Tuning a minibinder against CutA

The target is the divalent-cation tolerance protein CutA from Magnetococcales.

Target sequence: MAMILIWSTLPKEEMALQLGQQLVEEQLVACAHLLPAGRSVYRWQGALQQEVEWTLLLKTRESLYSQVERRLRELHPYEVPEIMATAVVQVWQGYLDWVQASAPEQSMENA

The starting design is a 73-residue minibinder: QEINISKEEFERLKRGMEEYMKYFKARKRELRRLIREGGSKAADEELESEFFAYMAASAAFFKIRKAYEAQQQ

Co-folded model of the target and the binder:
Amino acid sequence: MAMILIWSTLPKEEMALQLGQQLVEEQLVACAHLLPAGRSVYRWQGALQQEVEWTLLLKTRESLYSQVERRLRELHPYEVPEIMATAVVQVWQGYLDWVQASAPEQSMENA
Amino acid sequence: QEINISKEEFERLKRGMEEYMKYFKARKRELRRLIREGGSKAADEELESEFFAYMAASAAFFKIRKAYEAQQQ
């Protein structure tokens, strides 16, 4: 049906790569794309913080969001990781077919 | 090289992995706190070590789960 992009940030390049690889191996995402290092700026306990972080961009079918989110929460090095999805409003059908084949519907029987 | 796993054996492994997940969740909470509050390089290195150890165990269990599910087909 629909495709989404899932965004998450990690504190080290090797962690981001390993986590992305695991999600692809589990067929929860069709692609895990690691962006070059960036800087996050935010306020924490009243003070501005700046950290170097790596953005992991995950490409998958919308119906797998909950499973990807759960797996990210289980695997991610942060206690409260950034996990959010953006909708893909238009996509070339050939690419969508590839994404759906690479990230097929998953069984939800395992608790 | 097929692995024949009983339902009881699989459930025990699954339960063990669930306990490891709880440990990892608690451990990352503590280590992240130490990193944020004190900039602890030791805690940062330990978090990385814990992450890769958990990832290896999680990957191994995924293979076991797939093998068990294939037996049920």
């Amino acid at each position: 049906m629909a495709m989404i992009l899932i965004w998450s940030t990690l504190p080290k390049e090797e962690m981001a790569l390993q986590l992305g690889q695991q999600l692809v191996e589990e067929q929860l995402v069709a692609c895990a794309h690691l962006l070059p290092a960036g800087r996050s700026v935010y306020r924490w306990q009243g003070a501005l913080q700046q950290e170097v972080e790596w953005t992991l961009l995950l490409k998958t079918r919308e119906s797998l969001y909950s499973q990807v989110e759960r797996r990210l929460r289980e695997l991610h090095p942060y206690e409260v990781p950034e996990i959010m999805a953006t909708a893909v409003v238009q996509v070339w059908q050939g690419y969508l077919d590839w994404v759906q084949a690479s990230a097929p519907e998953q069984s939800m029987e395992n608790a | 090289q097929e692995i024949n796993i009983s339902k009881e054996e699989f459930e025990r492994l699954k339960r063990g992995m669930e306990e490891y997940m709880k440990y990892f969740k608690a451990r990352k909470r503590e280590l992240r706190r130490l990193i944020r509050e004190g900039g602890s390089k030791a805690a940062d290195e330990e978090l990385e070590s814990e992450f890769f150890a958990y990832m290896a165990a999680s990957a191994a269990f995924f293979k076991i789960r797939k093998a068990y599910e294939a037996q049920q087909q």

The site on CutA spans a helix carrying Met15, Gln18 and Gln22, another carrying Arg71, Glu74 and Leu75, and the loop from His76 to Glu79. The binder faces it with two helices. All structures here are computed predictions, and each outcome comes from assessing the modelled interface, with nothing measured. Every variant makes substitutions in the current lead, the best binder design so far, and is compared with it.

Variant 1. Leu13→Ala + Arg27→Lys improves the modelled interface, and the pair is carried forward. Both positions lie in the binder's first helix, and neither holds a steady contact with CutA before or after. The contacts therefore leave the gain unexplained.

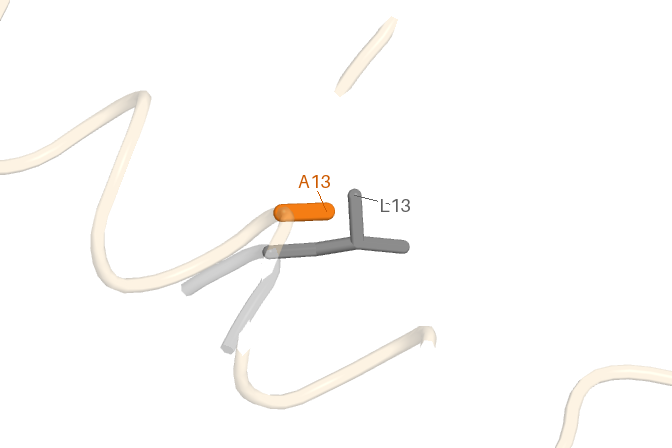
Leu13→Ala, with no target residue near enough to draw; close-ups show old side chains in gray, new ones in orange and target residues in blue. The close-ups each come from a single predicted structure, whose polar contacts are dashed; some don't hold up in repeat predictions, and the text doesn't count them.

Variant 2. With Ser58→Gly, the modelled interface deteriorates sharply. This second-helix serine hydrogen-bonds to target Arg71, and glycine does so through its backbone. Elsewhere, binder Lys28 loses its bond to the backbone of target Arg73, and binder Arg65 approaches the like charges of target Arg70 and Arg71. The cost may lie in this wider adjustment.

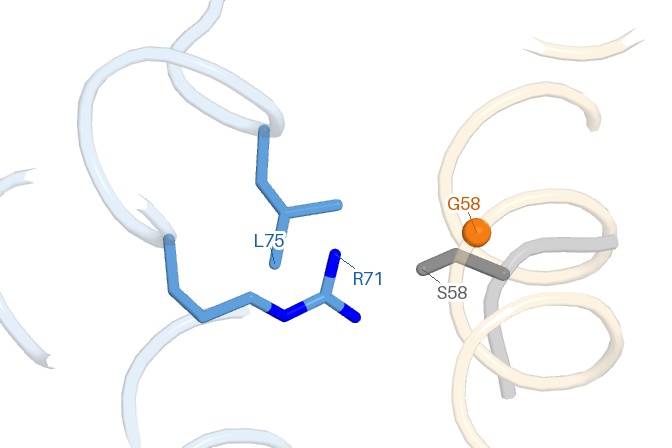
Ser58→Gly beside target Arg71 and Leu75.

Variant 3. Lys28→Gln + Phe51→Asn causes a severe deterioration, with the binder no longer placed reliably on CutA. In the current lead, first-helix Lys28 hydrogen-bonds to the backbone of target Arg73 and His76, while second-helix Phe51 rests against target Met15 and Pro77. A small polar asparagine seems ill suited to that nonpolar patch, but either substitution could be responsible.

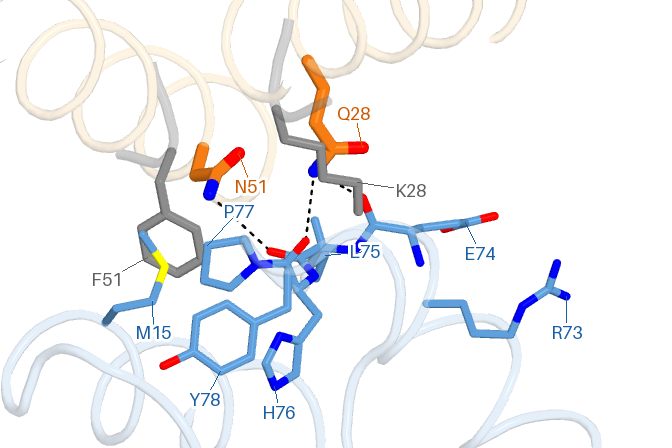
Lys28→Gln + Phe51→Asn, with target Met15 and the stretch from Arg73 to Tyr78.

Variant 4. The modelled interface deteriorates greatly under Arg36→Trp + Phe51→Leu. In the first helix, tryptophan touches target Trp44 and Gln45 but gives up arginine's hydrogen bond to target Tyr42. Leucine keeps target Met15 and trades Pro77 for Leu75. Binder Arg29 also loses its salt bridge to target Glu79.

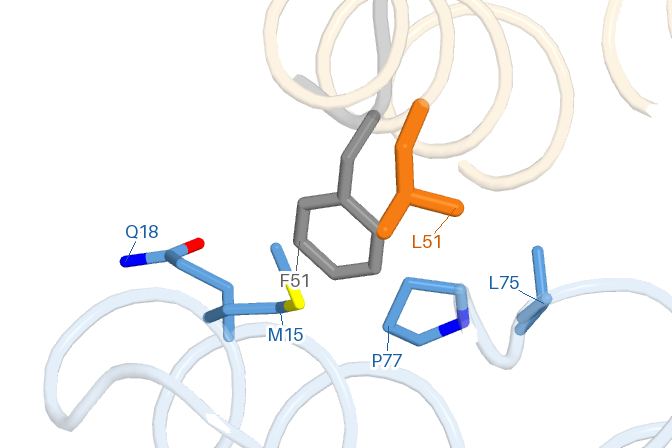
Phe51→Leu among target Met15, Gln18, Leu75 and Pro77.

Variant 5. Phe51→Leu alone also brings a large deterioration. Leucine again meets target Met15 and Leu75 without reaching Pro77, and binder Arg29 again parts from target Glu79. This substitution is thus enough to do the damage. Nonpolar character seems insufficient here: the broad aromatic ring is probably needed to span Met15 and Pro77.

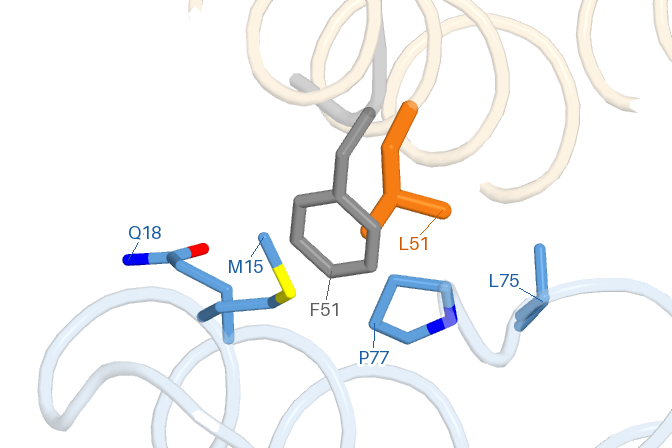
Phe51→Leu as a single substitution, with target Met15, Gln18, Leu75 and Pro77.

Variant 6. Phe52→Met leaves the modelled interface essentially unchanged, so the current lead stays. Methionine lies along target Glu14, Met15 and Gln18, just as phenylalanine does. Unlike its neighbour, this binder position appears to accept a flexible chain in place of a ring.

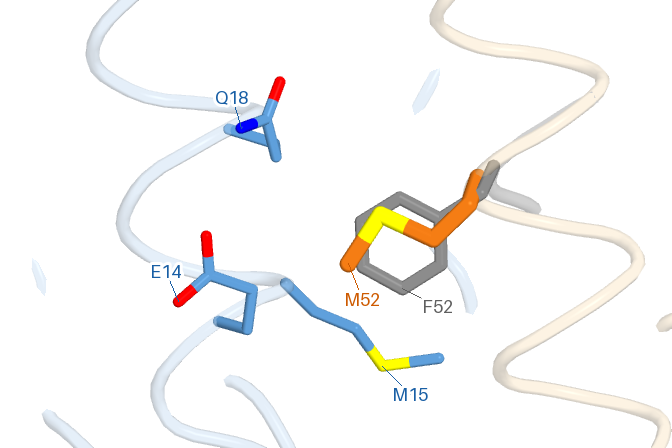
Phe52→Met against target Glu14, Met15 and Gln18.

Variant 7. Lys28→Arg + Phe52→Ile makes no appreciable difference. Arginine bonds to the target backbone at His76 and Tyr78, where lysine uses Arg73 and His76, and extends to Glu79. Isoleucine only grazes target Gln18, surrendering most of phenylalanine's contact. Both may be harmless, or a gain may offset a loss; neither is kept.

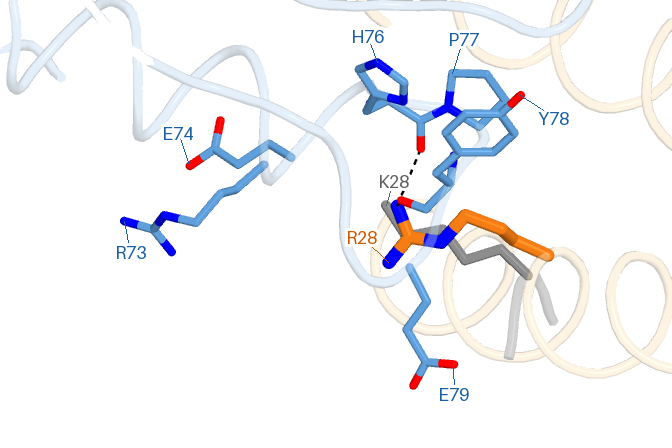
Lys28→Arg near target Arg73, Glu74 and the loop from His76 to Glu79.

Variant 8. Met55→Leu improves the modelled interface and joins the current lead. This second-helix position sits against target Gln18, Gln22 and Leu75 either way, though leucine drops the contact with Leu19. Binder Leu47 also comes to touch target Pro77. A compact, less flexible nonpolar side chain may fit this spot more neatly.

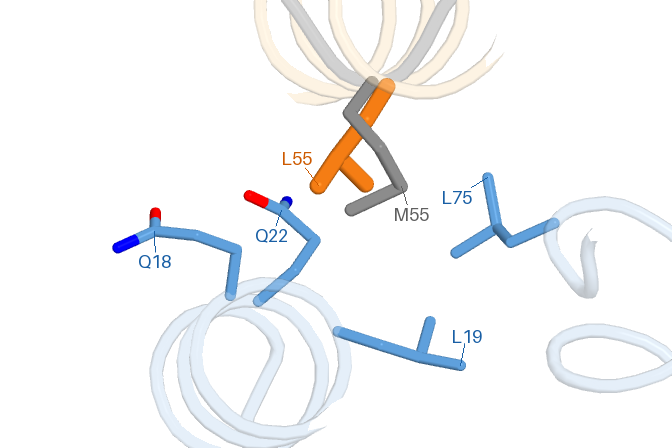
Met55→Leu among target Gln18, Leu19, Gln22 and Leu75.

Variant 9. Arg32→Val + Arg36→Met makes the modelled interface deteriorate markedly. Valine abandons arginine's contact with target Tyr78 and merely brushes Pro77. Methionine stays against target Trp44 but cannot supply the hydrogen bond to Tyr42. Two charged first-helix residues turn nonpolar together, so their effects cannot be separated.

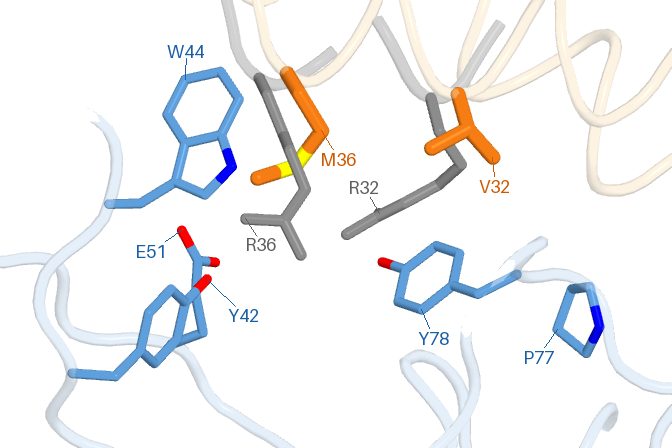
Arg32→Val + Arg36→Met, with target Tyr42, Trp44, Glu51, Pro77 and Tyr78.

Variant 10. After Asn4→Phe + Leu55→Phe, the modelled interface deteriorates drastically and no dependable binding arrangement emerges. Binder Asn4 lies in a loop without lasting target contact, whereas Leu55 nestles among target Gln18, Gln22 and Leu75. Crowding by a rigid ring at position 55 is the likelier cause, though it is not tested alone.

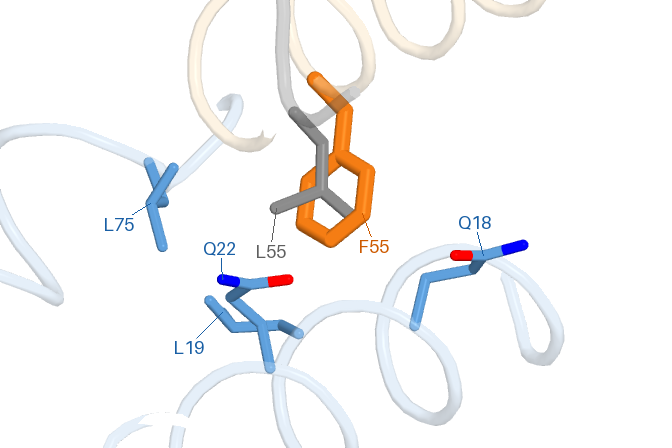
Leu55→Phe with target Gln18, Leu19, Gln22 and Leu75.

Variant 11. The modelled interface holds about level with Arg32→Ala + Arg36→Lys, and the pair is not adopted. Alanine makes no lasting contact, while lysine lets go of target Trp44 but preserves the bond to Tyr42. Set beside variant 9, this suggests that Arg32 is dispensable and that position 36 prefers a positive hydrogen-bond donor. Valine's poor fit in helices could also explain the difference.

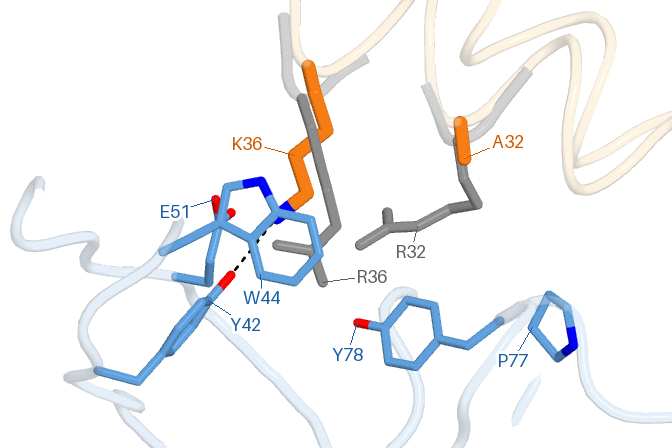
Arg32→Ala + Arg36→Lys, with target Tyr42, Trp44, Glu51, Pro77 and Tyr78.

Variant 12. Ala13→Leu + Met21→Gln has little net effect and is set aside. The restored leucine stays clear of CutA. In the first helix, glutamine only skims target Glu74, which methionine leans against, and binder Arg36 gains a salt bridge to target Glu51. The result hints that Ala13 is not essential to the gain in variant 1.

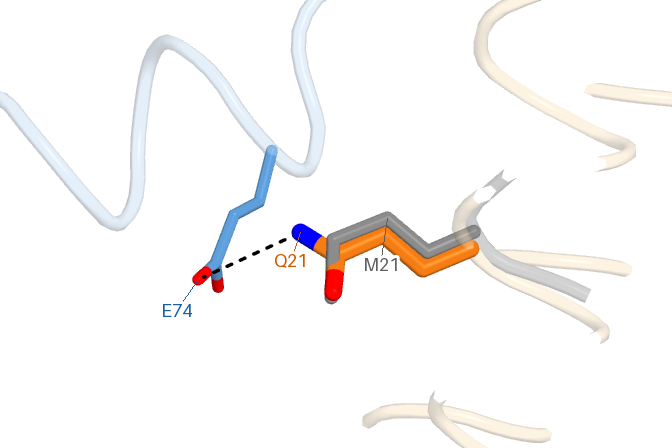
Met21→Gln next to target Glu74.

Variant 13. Ser58→Gly, now in a lead containing Leu55, again produces a steep deterioration. The bond to target Arg71 passes to the glycine backbone as before. This time binder Arg36 loses target Tyr42 and binder Leu47 loses target Pro77. The losses differ from those in variant 2, so the contacts offer no common explanation.

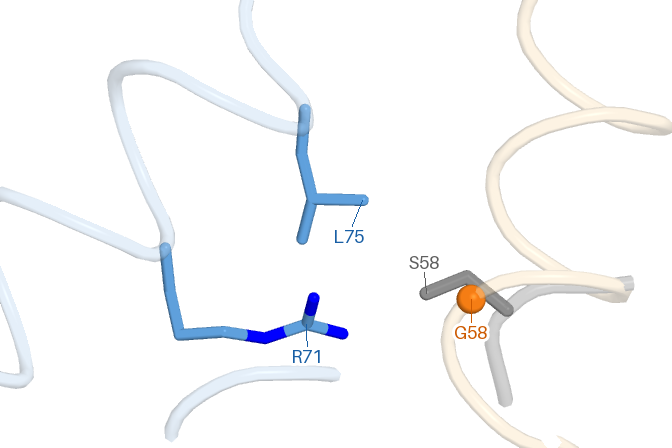
Ser58→Gly in the Leu55 design, beside target Arg71 and Leu75.

Variant 14. A large deterioration follows Phe24→Leu. This first-helix ring only lightly touches target Glu74, Leu75 and His76, and leucine retains just a faint contact with Glu74. Yet the binder shifts: its Lys28 leaves target Pro77 and its Arg29 loses the salt bridge to target Glu79. The ring may help seat the binder despite its slight contacts.

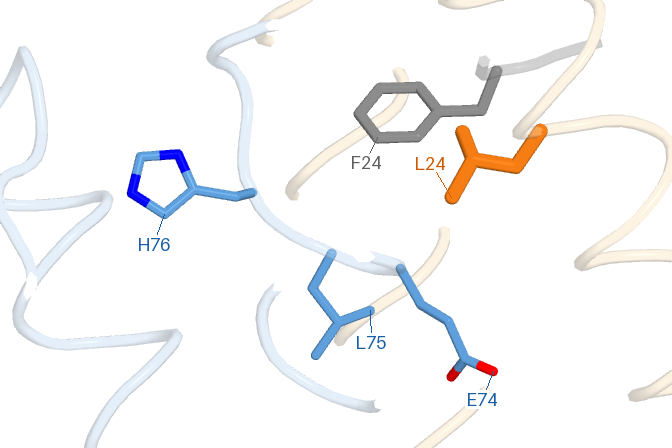
Phe24→Leu near target Glu74, Leu75 and His76.

Variant 15. Lys28→Ser + Ser58→Gly improves the modelled interface, and this variant becomes the current lead. Serine touches target Pro77 and hydrogen-bonds to its backbone, while binder Lys25 takes over the bonds to the backbone of target Arg73 and His76. Binder Phe24 settles against Pro77, and Gly58 bonds to target Arg71. Since glycine alone fares badly, the shorter residue at 28 may allow a seating that suits it. Serine is not tested alone, so the credit goes to the pair.

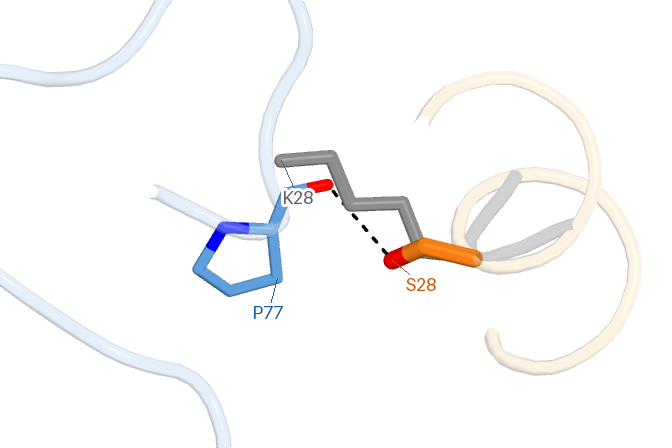
Lys28→Ser at target Pro77, with the old binder laid onto the new pose.

Variant 16. With Phe24→His + Glu48→Trp, the modelled interface deteriorates heavily. Histidine keeps the contact with target Pro77, although it is more polar. In the second helix, tryptophan forfeits glutamate's salt bridge to target Lys12 and spreads over Glu14, Met15 and Gln18, while binder Phe52 loses target Glu14 and Gln18. Trading a charge pair for bulk that displaces a neighbour is a plausible cost, but histidine may contribute.

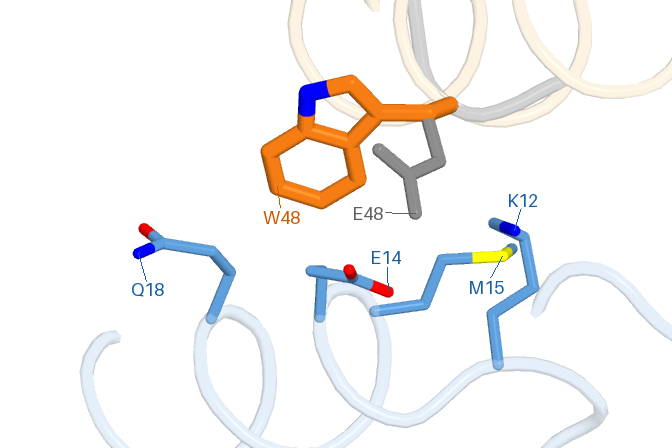
Glu48→Trp with target Lys12, Glu14, Met15 and Gln18.

Variant 17. Glu18→Asp + Met21→Gln leaves the modelled interface much as it was, and the current lead stands. Binder position 18, in the first helix, has no steady target contact with either acid. Glutamine replaces methionine's contact with target Glu74 by a hydrogen bond to its backbone, while binder Arg36 loses its salt bridge to target Glu51. As in variant 12, position 21 appears tolerant.

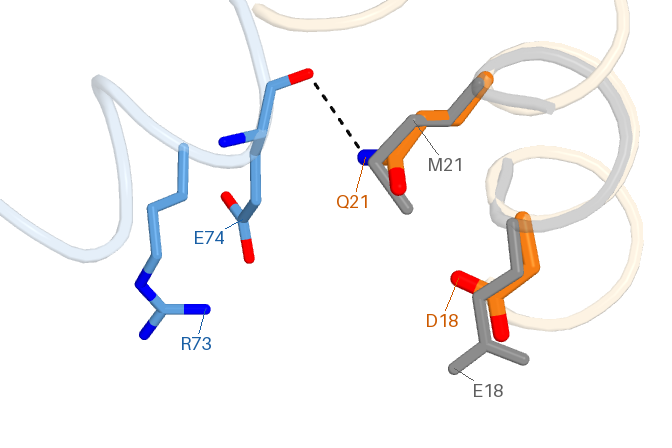
Glu18→Asp + Met21→Gln near target Arg73 and Glu74.

The best design overall is variant 15, carrying Leu13→Ala + Arg27→Lys + Lys28→Ser + Met55→Leu + Ser58→Gly. Its interface is confidently modelled and greatly improved over the start.

Final sequence: QEINISKEEFERAKRGMEEYMKYFKAKSRELRRLIREGGSKAADEELESEFFAYLAAGAAFFKIRKAYEAQQQ

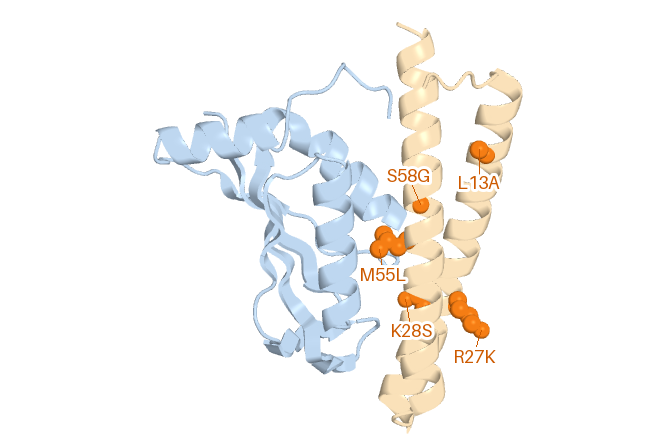
The final complex, with the target in pale blue, the binder in pale orange and side chains that differ from the start as orange spheres.

Against CutA, the predictions favor a nonpolar centre with closely matched shapes. Binder position 51 wants an aromatic ring spanning target Met15 and Pro77, position 24 favors phenylalanine beside Pro77, and position 55 does best with leucine against target Gln18, Gln22 and Leu75. Binder positions 21 and 52 appear more forgiving.

Around that centre, the predictions favor hydrogen-bond donors for the target backbone between Arg73 and Tyr78, supplied by binder Lys25 and Ser28, the latter introduced together with Gly58. The best model also pairs opposite charges: binder Arg29 with target Glu79, binder Arg36 with target Glu51, and binder Asp44 and Glu48 with target Lys12.

The predictions argue against leucine at binder position 24 or 51, and against Gly58 while Lys28 remains. Less certainly, because these changes come only in pairs, they discourage a polar residue at 51, bulky rings at 48 or 55, and nonpolar replacements at 32 and 36 together.